# Shaping a helical minibinder against an unannotated bacterial protein

The target was an unannotated bacterial protein, or possibly one domain of it: MSSDYNIIKLHEGKVVDDEAISLMQLSRICHLPPAFVVELVDEGILEPDGESASNWRFSFSVVERVKTVARFQHDLDVNLAGAALALELLDRIETLRAQLKQQ

The starting design was a 68-residue minibinder: SKRRRYERLREFFSVMLNLESEFLEMREDYERSGGDEEILEEMEEVLEAYERFKEFFREQLRELREEL

Here is the predicted structure of the unmutated complex.
Amino acid sequence: MSSDYNIIKLHEGKVVDDEAISLMQLSRICHLPPAFVVELVDEGILEPDGESASNWRFSFSVVERVKTVARFQHDLDVNLAGAALALELLDRIETLRAQLKQQ
Amino acid sequence: SKRRRYERLREFFSVMLNLESEFLEMREDYERSGGDEEILEEMEEVLEAYERFKEFFREQLRELREEL
């Protein structure tokens, strides 16, 4: 009984408090309009938990991904569909390269 | 300027084409060495995604060129 209680407390304390942020928090942290974040979700670049924008919960780890997409779009001036295509390729290639180096 | 934007996008596209060439060589080497079929299939899916990428960015470059 006590071990189950401790496990639940640890998981709730560490995971929820440290990693979940709202759409508005993510927008403020990244200095980007909330509508831009919504577009990233629509394009599949971000996959938050939750059923709608008001209930979305993002991992804090996505902050760097959002900043990277914004710089990518700014430097190349392409729309989000183009950014999504480029990110998909870069992500998949690096994953495969890592897999092959482990062999 | 519009010309600077075109030149940046063209340079980026060139970099991505070089990456595709390197990826193709990696796939060929892996296949010759008797590579895992599931990984080779994932590599083929990347090449298909590259075709979609190339179609999209060629159109973007064409549109920018017309604005010059």

The site was a largely helical stretch of the target, from Phe72 to Gln103. A hydrophobic strip ran through Leu85, Ala86, Leu89, Leu90, Ile93, Leu96 and Leu100, bordered by the charged Glu88, Arg92 and Arg97. At one end lay a loop carrying Asp77, Val78 and Asn79. The binder laid two helices along this surface.

None of these binders was made or assayed, so every structure and outcome is a prediction. Each mutant was compared with the working design, the best one up to that point, and its mutations were carried forward only where stated.

## The hydrophobic strip and its rim

M16E, in the binder's first helix, was predicted to diminish binding. Met16 had rested against the target's Leu89 and Leu90, and with glutamate there the binder could not be placed reliably. Burying a carboxylate among leucines strips away its water without supplying a partner, which was the likely cost.

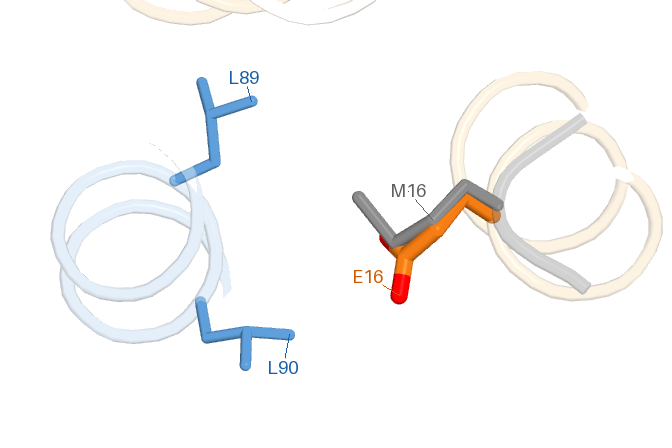
M16E beside target Leu89 and Leu90, with the old side chain in gray, the new one in orange and target residues in blue. Only one of the repeated predictions is pictured each time, with dashes for its possible hydrogen bonds; the discussion ignores those that don't recur across predictions.

E42R, in the second helix, was predicted to be harmless but no improvement, and it was not kept. Glu42 had only grazed the target's Arg92, Leu96 and Gln99. The arginine formed a hydrogen bond to Gln99, while binder Glu22 lost its salt bridge to target Arg97, so gain and loss may have cancelled.

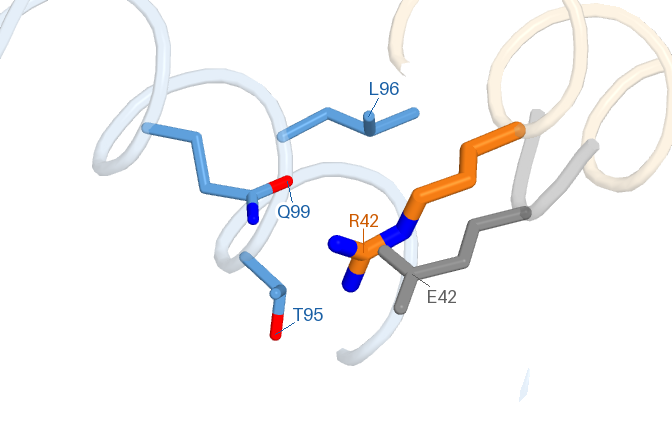
E42R with target Thr95, Leu96 and Gln99.

A mutant combining M43W, V46D, F53V and F56Q ranked worse. The original second-helix residues had covered the target from Ala81 to Leu100, and their replacements left the binding mode uncertain. Losing two aromatic rings, adding bulk and putting a charge near target Ile93 could each have hurt.

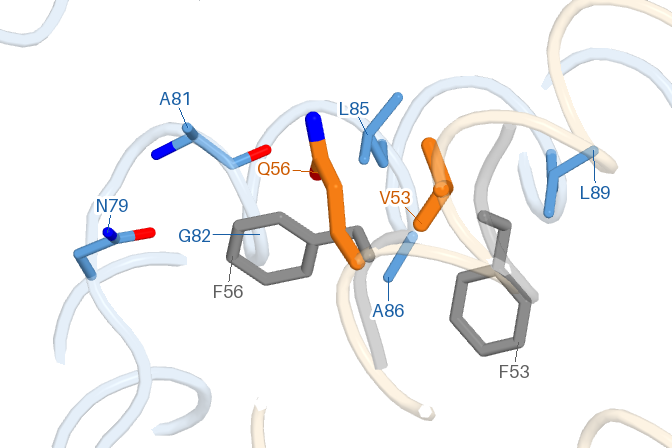
F53V and F56Q laid onto the earlier design's pose, near target Ala81, Gly82, Leu85, Ala86 and Leu89.

With F12M, the design was predicted to bind worse. Phe12, on the first helix, had nestled among the target's Phe72, Leu76 and Ala86, and the mutant gave no dependable model of the complex. Since methionine is also hydrophobic, this patch probably favored the ring's breadth and rigidity.

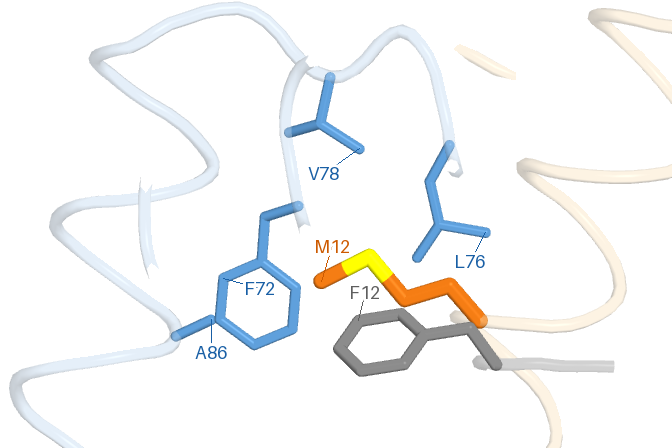
F12M among target Phe72, Leu76, Val78 and Ala86.

The modelled interface improved with Y50F, which entered the working design. Both rings reached from the second helix to the target's Leu89 and Ile93. Elsewhere, binder Met26 lost contact with target Arg97, as did binder Val46 with Ile93, so the contacts did not explain the gain. Removing the hydroxyl may have spared a polar group from hydrophobic surroundings.

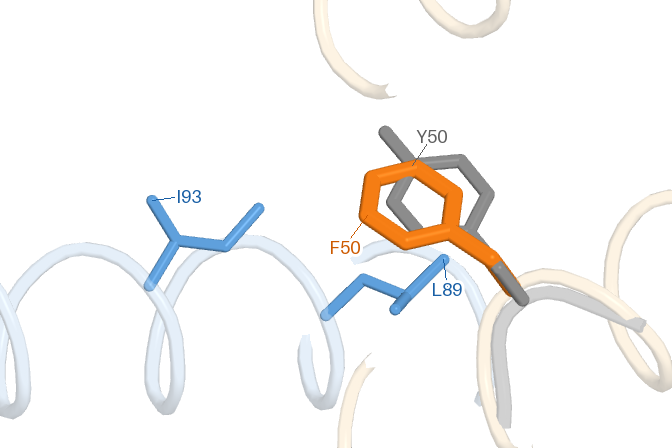
Y50F at target Leu89 and Ile93, with the old binder laid onto the new pose.

Next door, A49L was predicted to boost binding and was also kept. Alanine had reached only the target's Leu89, whereas leucine touched Leu85 and Glu88 as well. The wider coverage apparently outweighed a lost salt bridge between binder Arg52 and target Glu88.

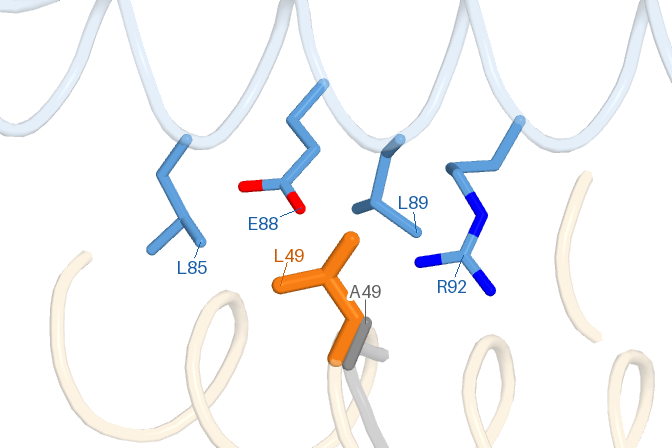
A49L with target Leu85, Glu88, Leu89 and Arg92.

## From the loop along the target helix

Q60Y, late in the second helix, ranked worse. Gln60 had made no stable contact, while tyrosine lay against the target's Asp77 and Val78 and hydrogen-bonded to the Asp77 backbone. These added contacts did not account for the decline.

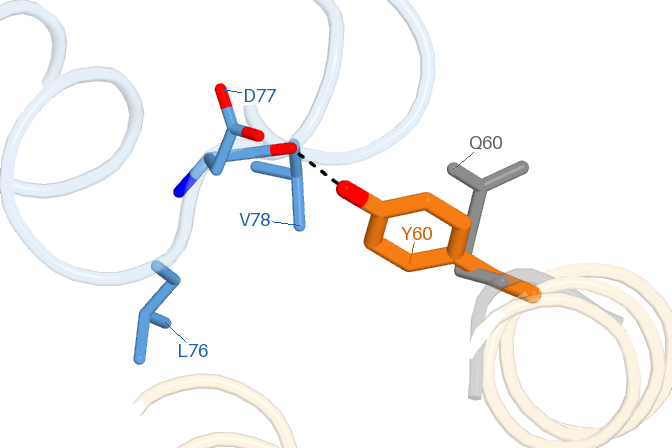
Q60Y near target Leu76, Asp77 and Val78.

Together, E42P and F53Y were predicted to be very harmful. Glu42 had sat at the rim and Phe53 against the target's Leu85, Ala86 and Leu89, but the mutant had no well-defined placement. Proline may have disrupted the helix, or the new hydroxyl may have fitted poorly among nonpolar groups.

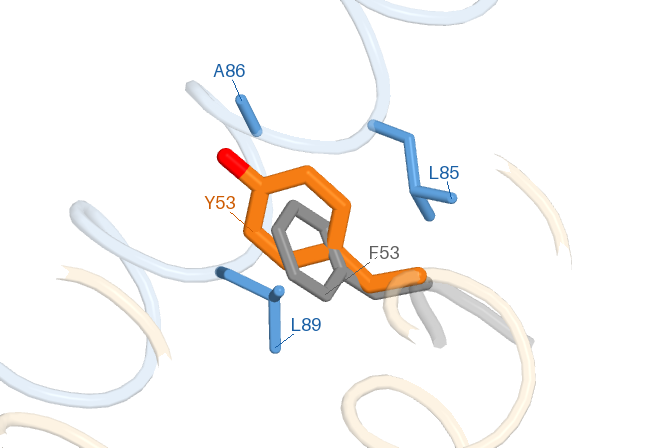
F53Y with target Leu85, Ala86 and Leu89.

The pairing of M26I with F50L ranked far worse. Met26 had touched the target's Leu100, and Phe50 had spanned Leu89 and Ile93. The new complex was too uncertain to interpret, and this mutant alone could not separate the two mutations.

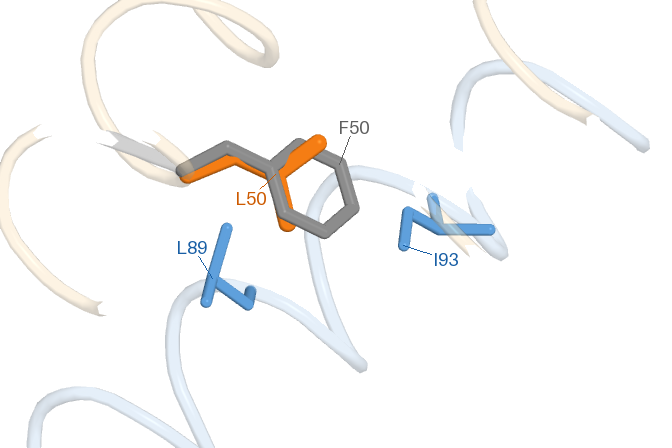
F50L from the double mutant, with target Leu89 and Ile93.

F50L by itself was predicted to diminish binding sharply, so M26I was not needed for a large loss. Leucine retained the contact with target Leu89 but no longer reached Ile93. Taken with Y50F, this suggested that the position needed the reach of a ring and did better without a polar tip.

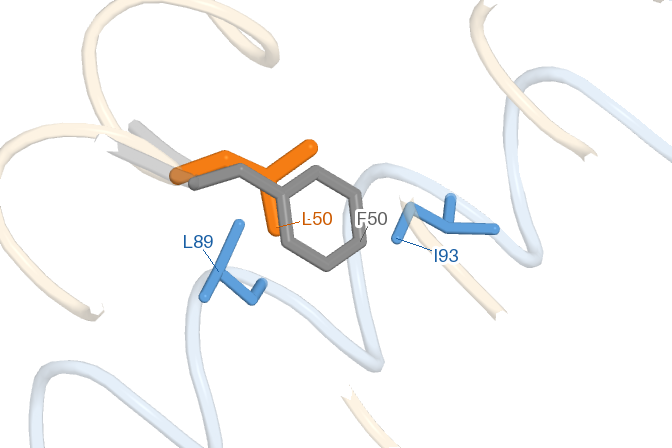
F50L alone, with target Leu89 and Ile93.

The modelled interface deteriorated with L9I and E22Q, both in the first helix. Ile9 sat more firmly on target Leu76 than leucine had, and binder Arg8 and Phe56 gained contacts with target Asp75 and Asn79, respectively. However, Gln22 merely brushed target Arg97, where glutamate had formed a salt bridge. Losing that charge pair may have outweighed the gains.

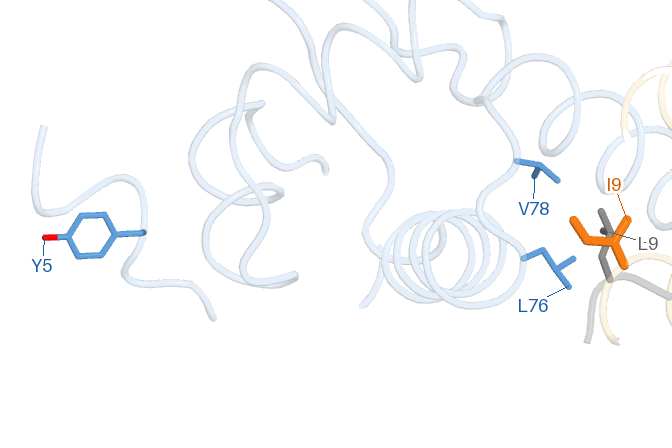
L9I near target Tyr5, Leu76 and Val78.

A mutant carrying E11R, M16A, E45L and F53K was predicted to bind far worse. Glu11 had lacked a steady partner, but Met16 and Phe53 had both met target Leu89, and Glu45 had paired with target Arg92. No trustworthy arrangement emerged, plausibly because the mutations removed hydrophobic bulk and a salt bridge while bringing a charge to the strip.

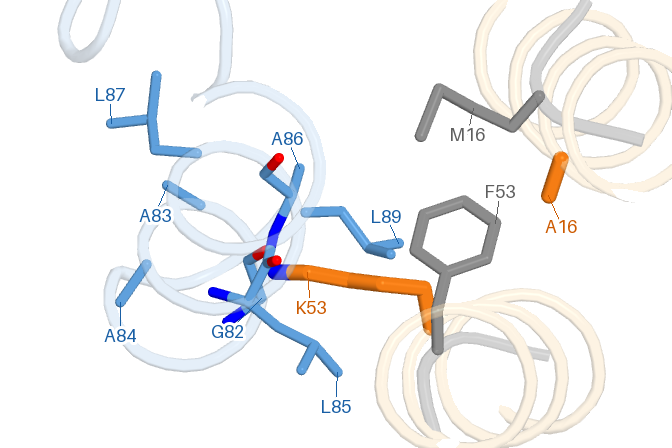
F53K and M16A laid onto the earlier design's pose, with target residues Gly82 through Leu87, plus Leu89.

I39W with R52L, both in the second helix, was predicted to be harmful. Where the original residues had made only glancing contact, Trp39 leaned on the target's Gln99, Leu100 and Gln103, and Leu52 on its Leu85. Binder Phe56 lost its own contact with Leu85, a possible cost, although the cause remained unclear.

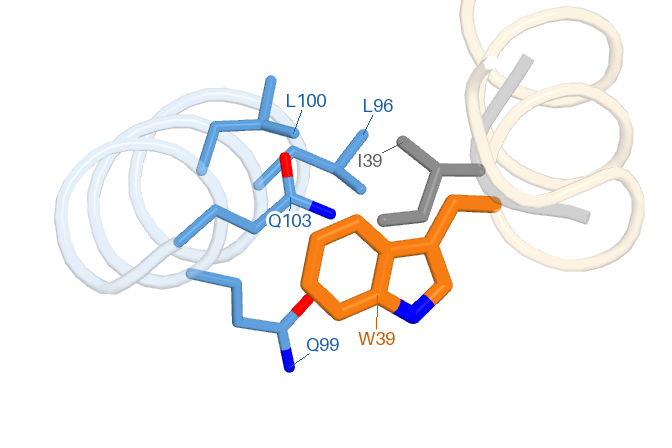
I39W with target Leu96, Gln99, Leu100 and Gln103.

## The edge around target Glu88

L49E ranked worse. Leucine had spanned the target's Leu85, Glu88 and Leu89, while glutamate kept only Leu89. Reduced hydrophobic coverage, and perhaps repulsion from Glu88, offered a reasonable explanation.

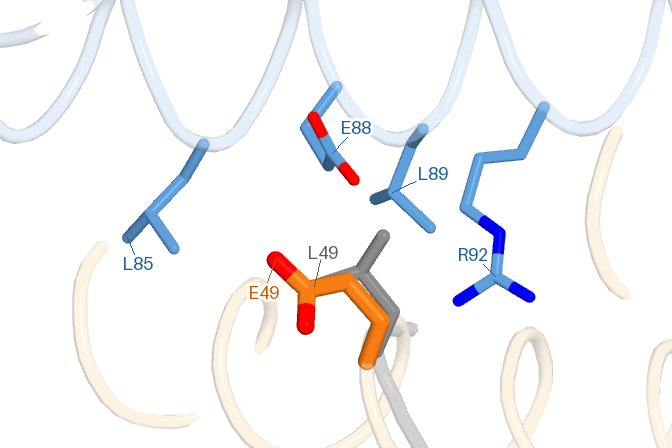
L49E with target Leu85, Glu88, Leu89 and Arg92.

At the same position, L49W was predicted to diminish binding. Tryptophan touched the target's Leu85, Glu88 and Arg92 but missed Leu89. Binder Val46 gained target Leu96, while binder Glu22 and Phe23 lost Arg97 and Ile93, respectively. Of the four residues tried here, only leucine covered both Leu85 and Leu89, suggesting that a medium-sized nonpolar side chain fitted best.

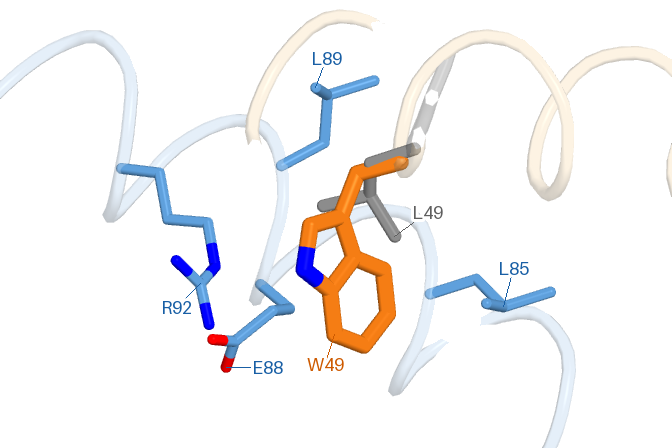
L49W with target Leu85, Glu88, Leu89 and Arg92.

## The region around target Asp75 and Asp77

The combination of R5Q, R52E, F56V and Q60Y was predicted to bind better and became the working design. Arg5 had lain against target Asp77, and Gln5 kept that contact, added Asp75 and hydrogen-bonded to the backbone of target His74. Glu52 settled onto target Leu85, which arginine had only skimmed, and Val56 retained Leu85 but gave up Gly82. Tyr60, replacing an unengaged glutamine, covered the target's Val78, Asn79 and Gly82, with hydrogen bonds to Asn79 and the Gly82 backbone. Binder Lys2 gained a salt bridge to Asp77 and binder Arg8 a contact with Asp75, although binder Glu67 brought a like charge near Asp77.

Q60Y alone had ranked worse, so context appeared to matter. Shrinking residue 56 may have freed room over Gly82 for the tyrosine, but no single mutation could be credited.

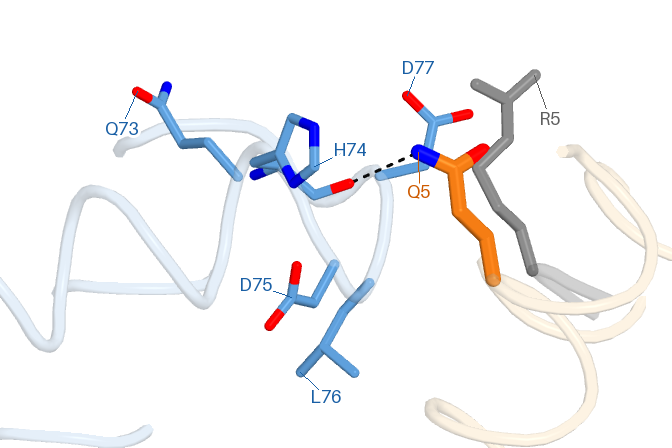
R5Q with target residues Gln73 through Asp77.

R8E with L61I was predicted to be helpful, and both were kept. Arg8, on the first helix, had formed a salt bridge with target Asp75, whereas Glu8 scarcely reached Asp75 and Leu76. Residue 61, on the second helix, had no steady target contact before or after. The contacts therefore left this gain unexplained.

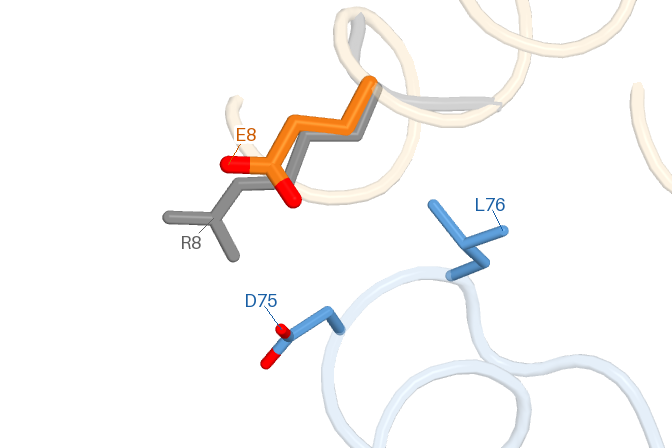
R8E near target Asp75 and Leu76.

## The whole interface

The best design carried R5Q, R8E, A49L, Y50F, R52E, F56V, Q60Y and L61I. It ranked far better than the start, and its interface was predicted with confidence.

Final sequence: SKRRQYEELREFFSVMLNLESEFLEMREDYERSGGDEEILEEMEEVLELFEEFKEVFREYIRELREEL

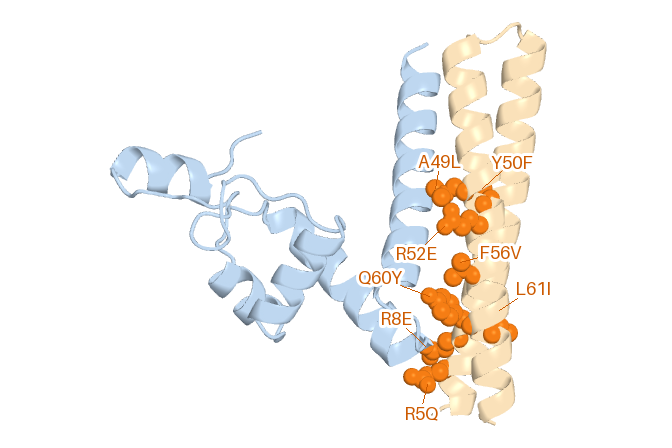
The final complex, with the target in pale blue, the binder in pale orange and side chains that differ from the start as orange spheres.

The predictions favored closely fitted nonpolar side chains along the target's hydrophobic strip. Single mutations supported phenylalanine at binder positions 12 and 50, methionine at 16 and leucine at 49. Binder Phe53 also sat on the strip, and every mutant replacing it ranked lower, though it was never changed alone. Binder Leu19, Phe23, Met26, Tyr30, Met43 and Phe57 extended the contact surface.

At the borders, the favored design paired binder Glu22 and Glu45 with target Arg97 and Arg92. Around the loop, it offered hydrogen bonds from Gln5 and Tyr60, with a small Val56 beside the tyrosine, an arrangement supported only as part of a group. The predictions argued against placing charges on the strip, trading the rings at 12 and 50 for aliphatic chains, oversizing position 49 and, less certainly, putting proline within a helix. Added contacts at the edges did not by themselves ensure better predicted binding.